# Side-chain replacements in a nanobody against an IPExxxVDY family protein

The target was an IPExxxVDY family protein from Bacteroidota.

Target sequence: MGGRQTMKTNFKIISFTELEFNGIELDLHNNYEFVYCKTEISAHQISLYFRKSNRDWAIHAAYQNLCFVLSNYTFLKQIDANPELIEDDFCLSGITFLDSDFRENNYGLMDRTLPNESDDIIFSFESDRVIRVNCETVTLIGDLINET

Starting nanobody (VHH), numbered sequentially: DVQLVESGGGLVQPGGSLRLSCAASGFTFSSFVMGWFRQAPGKEREFIGAIKRSGFRTYYAISERGRFTISRDNSKNTLYLQMNSLRPEDTAVYYCAALNRGYYNRQKPSSYAYWGQGTLVTVSS

Co-folded model of the target and the binder:
């Protein structure tokens, strides 16, 4: 029984690429681009950085930069981008949760708004990159675009 | 001419299984994310799932553990939907579709550029 825990998040997944955060809907696939992932092994922390896209449809994005901070991870699996698809590595395909019991399979991802007990969070990219993490908290941090 | 042609629909008893196929022609199949939708009588078209271009990962809208599995064979330009443990409420016309390039929302029918004409699945005693 010990050690099973529900990840805490400050956002909800509306769909694989859309989130509700601070009362605002964010479209991470269309309006943001993945920049890089920073893994701090000794701190058991992973940060994923996103930046507002320069595409025409992203003009009304609320934040210039977004960062997911995954704290106190106990599981980390990364699959590198497919070299043939590397030019799509900036493009998020989906964020969802999946039971840690299914780590061994190429299991299909299911739409899930909030994590259940013992879920991993999965970030998948158009490049076939995958970052799968079990951690204590996933905190989304954003800097609002200054209008003044 | 772009064509998506679904096949494999029919009558099946509750608890049964069915495998749908979607044959694609007239476009570069391997360059598109592909999706499955269904439409029950009197209802709006419902997203079932989508599969990435490589076929390695799939996304499903139906609950945490699905009875359905999407796969693709890019060498045959064919998309598949394996349906298991079928129930009467799965009765619907099933459509395959190719996702728009550029701006899209995977769950919305309006994000799909090409559609098949559908194949009827009836789950009944």
């Amino acid at each position: 029984m010990g050690g099973r825990q529900t990840m805490k998040t400050n956002f909800k997944i509306i769909s694989f690429t859309e989130l509700e955060f601070n009362g605002i809907e964010l479209d991470l696939h269309n309006n943001y681009e993945f920049v890089y992932c920073k893994t701090e092994i000794s701190a058991h922390q992973i940060s994923l950085y996103f930046r507002k896209s320069n595409r025409d449809w992203a003009i009304h994005a609320a934040y210039q930069n977004l960062c997911f901070v995954l704290s106190n991870y106990t599981f980390l699996k990364q699959i590198d981008a497919n070299p043939e698809l590397i030019e799509d590595d900036f493009c998020l395909s989906g964020i969802t949760f999946l039971d840690s019991d299914f780590r061994e399979n190429n299991y299909g991802l299911m739409d899930r708004t909030l994590p259940n007990e013992s879920d991993d969070i999965i970030f998948s990219f158009e490049s076939d990159r995958v970052i799968r993490v079990n951690c204590e908290t996933v905190t989304l941090i954003g800097d609002l675009i200054n209008e003044t | 001419d772009v064509q998506l042609v679904e096949s494999g629909g029919g009558l099946v008893q509750p608890g049964g299984s069915l495998r749908l196929s979607c044959a694609a022609s007239g476009f570069t199949f391997s360059s598109f994310v592909m999706g499955w939708f269904r439409q029950a009588p009197g209802k709006e078209r419902e997203f079932i799932g989508a599969i990435k271009r490589s076929g390695f990962r799939t996304y499903y809208a139906i609950s945490e553990r699905g009875r359905f599995t999407i796969s693709r064979d890019n060498s045959k330009n064919t998309l598949y939907l394996q349906m298991n443990s079928l129930r009467p409420e799965d009765t619907a016309v099933y459509y395959c579709a190719a996702l728009n390039r550029g701006y899209y929302n995977r769950q919305k029918p309006s994000s799909y550029a090409y559609w098949g004409q559908g194949t009827l699945v009836t789950v009944s005693s």

All structures and binding outcomes described here were computed, and none was measured.

## CDR3 aromatics at target His29 and Asn30

In trial 1, the CDR3 replacement Y104L made predicted binding weaker. Binder Tyr104 had rested against target His29, hydrogen-bonded to His29 and Glu126, and made a backbone hydrogen bond to Asn30. Leucine lacks both the ring and the hydroxyl, a plausible cause, although the variant could not be placed reliably on the target.

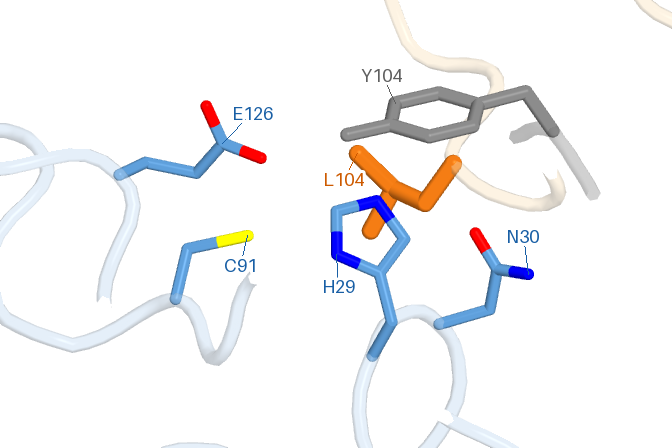
Y104L overlaid on the parent pose near target His29, Asn30 and Glu126, with the old side chain gray, the new one orange and target residues blue. Each close-up shows one of several predicted models, with close polar atoms joined by dashes; only those that persist from model to model count as bonds in the text.

Trial 2 combined Y103N/R106K and was predicted to be damaging. Binder Tyr103 had lain against target Asn30 and Trp57, while Arg106 had formed a salt bridge with target Glu126 and a hydrogen bond to the Ser93 backbone. No dependable pose emerged, and the two effects could not be separated. The starting design remained the parent sequence.

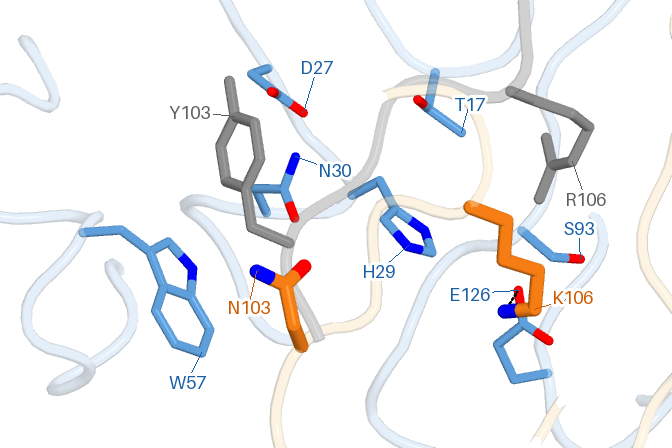
Y103N/R106K with target Asn30, Trp57, Ser93 and Glu126.

## Nonpolar contacts at target Leu109 and Phe16

With R57I in CDR2, trial 3, the modelled interaction got much stronger. Binder Arg57 had only grazed target Asn106, Ser124 and Val130, whereas isoleucine packed against Leu109 and Asp128. A compact, branched hydrocarbon probably suited this partly nonpolar surface better than a long, charged chain. Nearby, binder Lys52 moved its salt bridge from target Asp128 to Glu126, and binder Arg53 gained a hydrogen bond to the Glu126 backbone. R57I was carried forward.

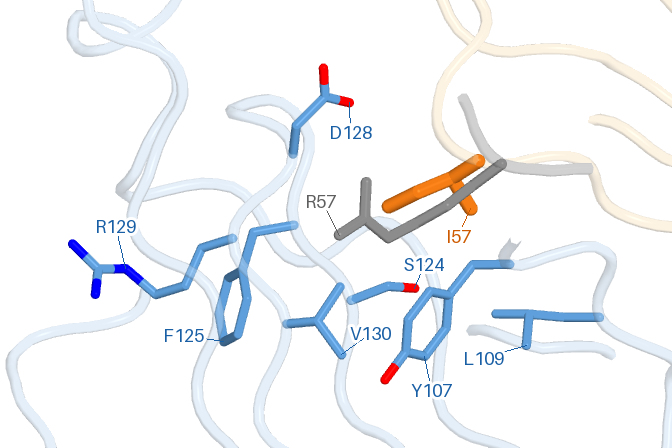
R57I with target Leu109, Ser124, Asp128 and Val130.

Trial 4, R106M in CDR3, was predicted to be advantageous. In the updated parent sequence, Arg106 hydrogen-bonded to the target Ser93 backbone; methionine exchanged that bond for contact with target Phe16. Its flexible, uncharged side chain may have been the better neighbor for an aromatic ring. The parent sequence now carried R57I/R106M.

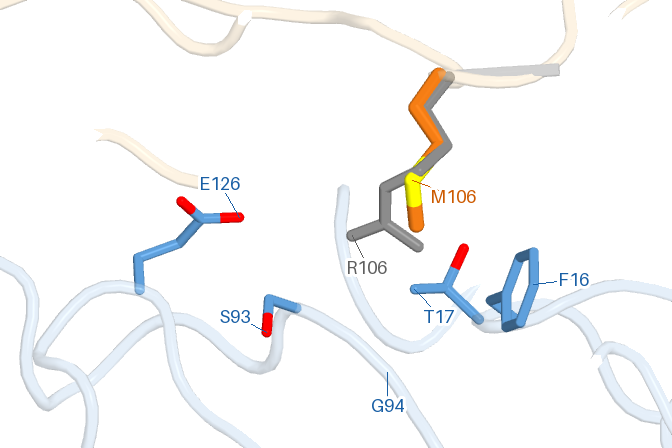
R106M with target Phe16, Ser93 and Glu126.

## CDR2 and CDR3 around target His29, Trp57 and Glu126

Trial 5 introduced F56Y/Y104Q, and predicted binding was much weaker. Binder Phe56, in CDR2, had packed against target Ile79 and Asp128, and Tyr104 had engaged target His29, Asn30 and Glu126. The variant's position on the target was uncertain. Losing the ring at 104 would fit trial 1, but the added hydroxyl at 56 could also have contributed.

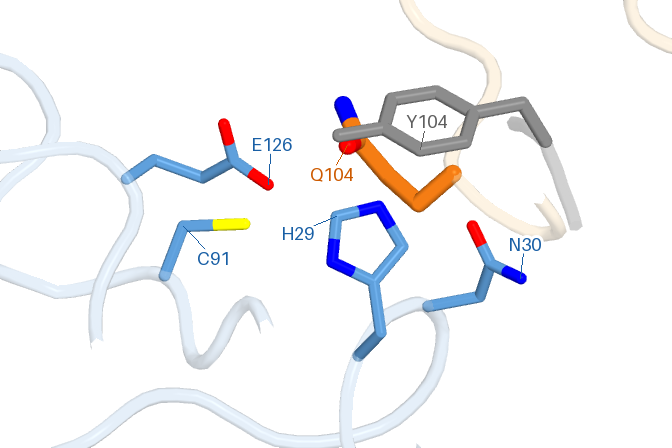
Y104Q overlaid on the parent pose, with target His29, Asn30 and Glu126.

In trial 6, G102Y in CDR3 was predicted to be severely damaging. Binder Gly102 had sat at the edge of contact with target His29, Asn30 and Trp57, and tyrosine found no consistent partner. These sparse contacts did not explain so large a loss.

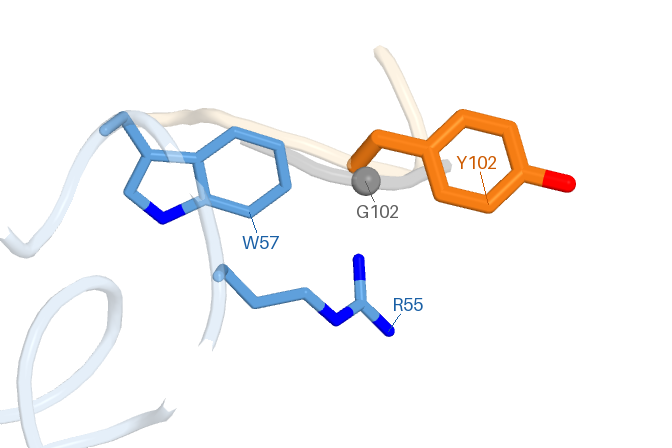
G102Y with target Arg55 and Trp57.

Trial 7 tested K52S/G102Y, and the modelled interaction got stronger. Binder Ser52 gave up the lysine's packing and salt bridge with target Glu126 and only brushed Asp128. Binder Tyr102 made a backbone hydrogen bond to target His29, while Tyr104 lost its hydrogen bond to His29 and settled against Glu126.

The contrast with trial 6 showed that K52S helped when Tyr102 was present, perhaps by making room for CDR3 around Glu126. Its effect alone was not tested. Both replacements entered the parent sequence.

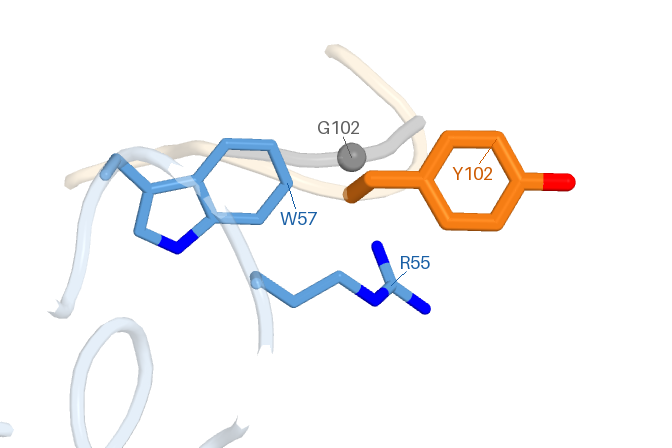
G102Y in the K52S/G102Y variant, with target Arg55 and Trp57.

Y103H, in trial 8, was predicted to be tolerated. Histidine kept the tyrosine's contacts with target Asn30 and Trp57, suggesting that a smaller aromatic ring could serve here, although binder Tyr104 no longer packed against target Glu126. The replacement was not retained.

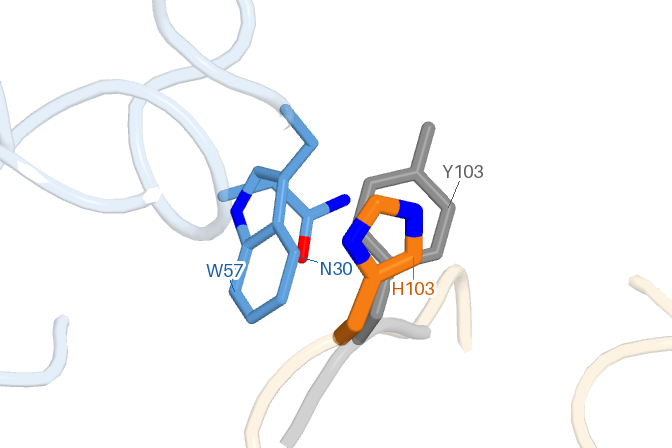
Y103H with target Asn30 and Trp57.

## The surfaces at target Phe16 and Ile79

Trial 9, Q107F in CDR3, left predicted binding about the same. Binder Gln107 had touched target Phe16 and hydrogen-bonded to its backbone and to Asp111. Phenylalanine instead lay against target Ser15, Phe16 and Asp111, and binder Arg101 gained a salt bridge with target Glu87. The new contacts may have offset the lost hydrogen bonds. The parent sequence kept glutamine.

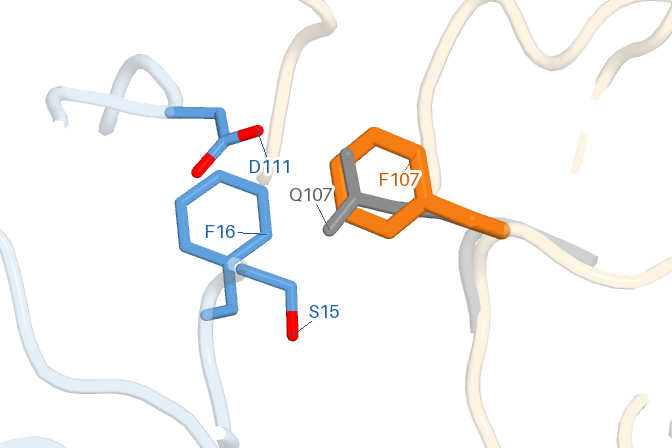
Q107F with target Ser15, Phe16 and Asp111.

With F56Y/Y103N in trial 10, the modelled interaction got weaker. Binder Tyr56 preserved the contacts with target Ile79 and Asp128, but Asn103 traded packing against target Asn30 and Trp57 for a backbone hydrogen bond to Asn30. Binder Tyr102 also lost its bond to target His29, and Tyr104 its packing against Glu126. Removal of the ring at 103 was a plausible cause, consistent with trials 2 and 8, although neither replacement was tested alone.

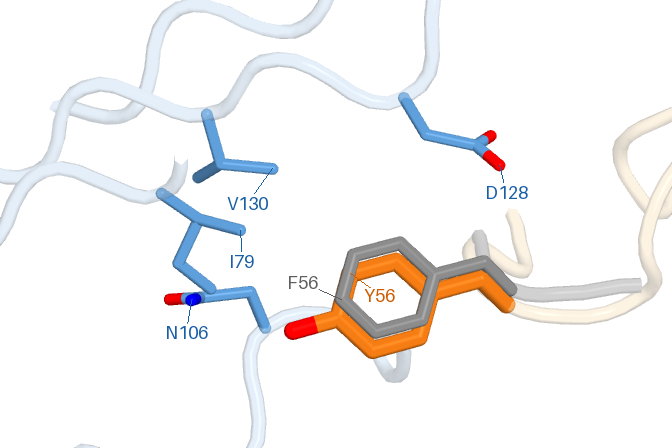
F56Y with target Ile79, Asp128 and Val130.

Trial 11, M106P/Q107E, was predicted to be damaging. Both new residues still touched target Phe16, as binder Phe47 now did too. However, Glu107 lost the glutamine's hydrogen bonds and brought a negative charge close to target Asp111. Binder Tyr102 and Tyr104 lost the same contacts as in trial 10. Charge repulsion, proline's restriction of the loop backbone, or both could have been responsible.

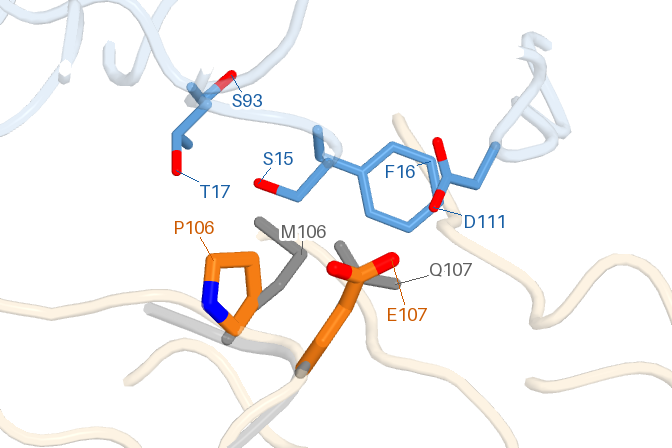
M106P/Q107E with target Ser15, Phe16, Ser93 and Asp111.

## CDR3 beside target Glu18 and Trp57

In trial 12, N105K left the modelled interaction essentially unchanged. Binder Asn105 had scarcely reached target Ser15 and Glu18, whereas lysine packed against Glu18 and formed a salt bridge with it. Such pairs often barely repay the cost of shedding water and fixing a flexible chain, which may have applied here. Asparagine was retained.

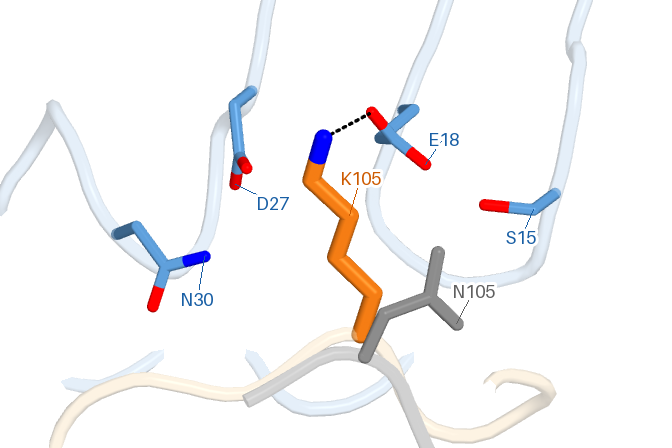
N105K with target Ser15, Glu18 and Asp27.

Y102P was predicted to be tolerated in trial 13. Proline contacted target Trp57 in place of the backbone hydrogen bond to His29, and binder Tyr104 lost its packing against target Glu126. Neither lost contact therefore appeared indispensable. The parent sequence stayed as it was.

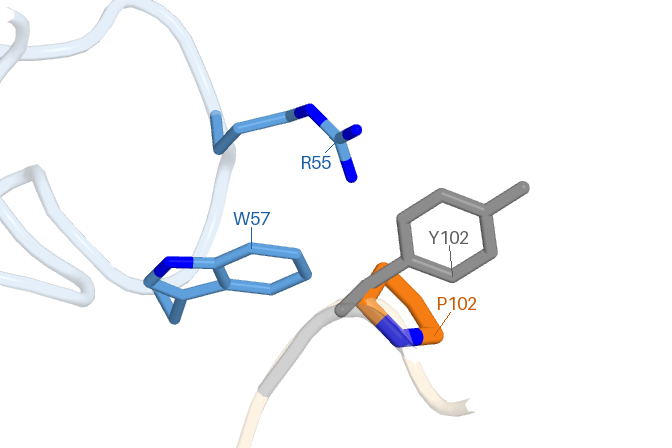
Y102P with target Arg55 and Trp57.

Trial 14, Y102F, made no appreciable difference to predicted binding. Phenylalanine preserved the backbone hydrogen bond to target His29, implying that the tyrosine hydroxyl contributed little. Tyr102 was kept.

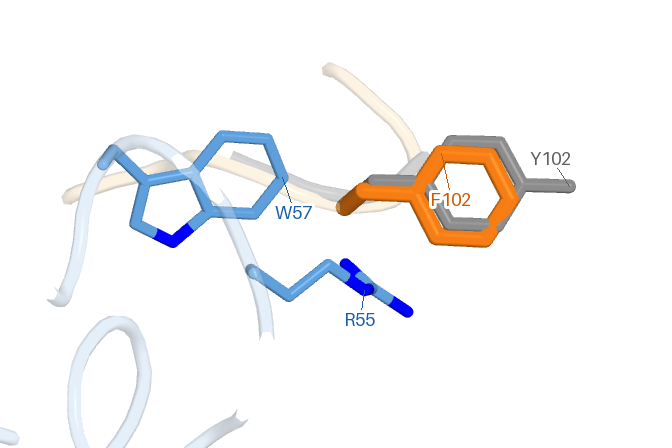
Y102F with target Arg55 and Trp57.

## The acidic sites at target Asp128 and Glu18

F56R, in trial 15, made predicted binding much weaker. Arginine still touched target Asp128 but formed no salt bridge, and the phenylalanine's contact with Ile79 disappeared. Despite the neighboring acid, this position appeared to depend on nonpolar packing.

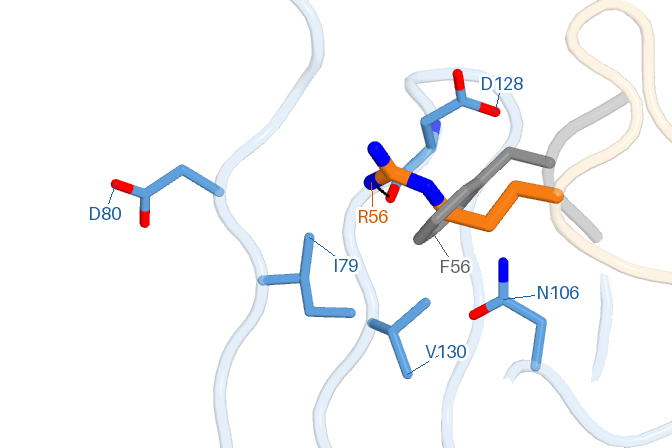
F56R with target Ile79, Asp80, Asp128 and Val130.

Trial 16 combined S52G/N105R and was predicted to be tolerated. Binder Gly52 lost the serine's marginal contact with target Asp128, while Arg105 packed against target Glu18 and formed salt bridges with Glu18 and Asp27. Binder Met106 and Gln107 both stopped packing against target Phe16, possibly cancelling any electrostatic gain. Neither replacement was adopted.

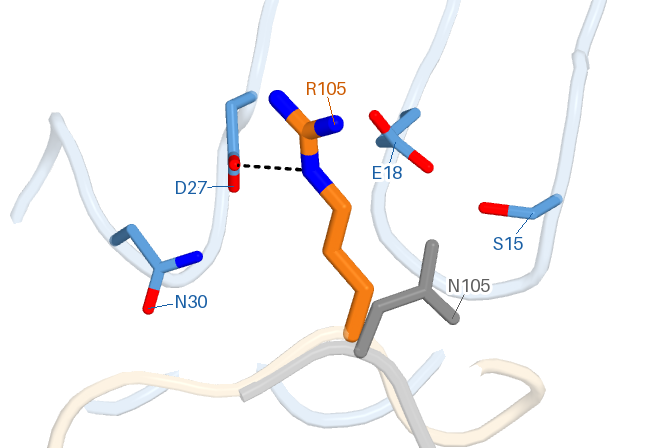
N105R with target Ser15, Glu18 and Asp27.

## The whole interface

The best design was that of trial 7, carrying K52S/R57I/G102Y/R106M. Its predicted binding was much stronger than that of the starting design, and its interface was modelled with confidence.

Final sequence: DVQLVESGGGLVQPGGSLRLSCAASGFTFSSFVMGWFRQAPGKEREFIGAISRSGFITYYAISERGRFTISRDNSKNTLYLQMNSLRPEDTAVYYCAALNRYYYNMQKPSSYAYWGQGTLVTVSS

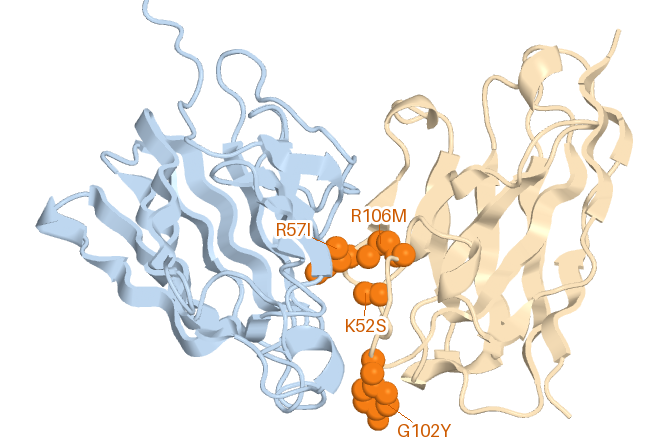
The final complex, with the target pale blue, the binder pale orange and the side chains changed by K52S/R57I/G102Y/R106M as orange spheres.

Several unvaried binder residues supported this interface. Thr58 and Tyr60 paired backbone to backbone with the target at Leu109 and Asp111. Binder Tyr59 lay against target Phe16, Ser93 and Leu109, Arg53 formed salt bridges with target Asp88 and Glu126, and Ser54 hydrogen-bonded to target Asp128.

Around these, the predictions favored nonpolar binder side chains: phenylalanine at 56 against target Ile79, isoleucine at 57 against Leu109 and Val130, and methionine at 106 against Phe16. They also favored tyrosine at 104 for target His29 and Glu126, probably an aromatic ring at 103 for Asn30 and Trp57, and a small residue at 52 when 102 was tyrosine. With Ser52 present, position 102 accepted tyrosine, phenylalanine or proline, and 107 accepted glutamine or phenylalanine.

Added salt bridges from binder position 105 brought no net predicted benefit. The predictions disfavored arginine at 56, 57 and 106, leucine at 104, Tyr102 alongside Lys52, and Pro106 combined with Glu107.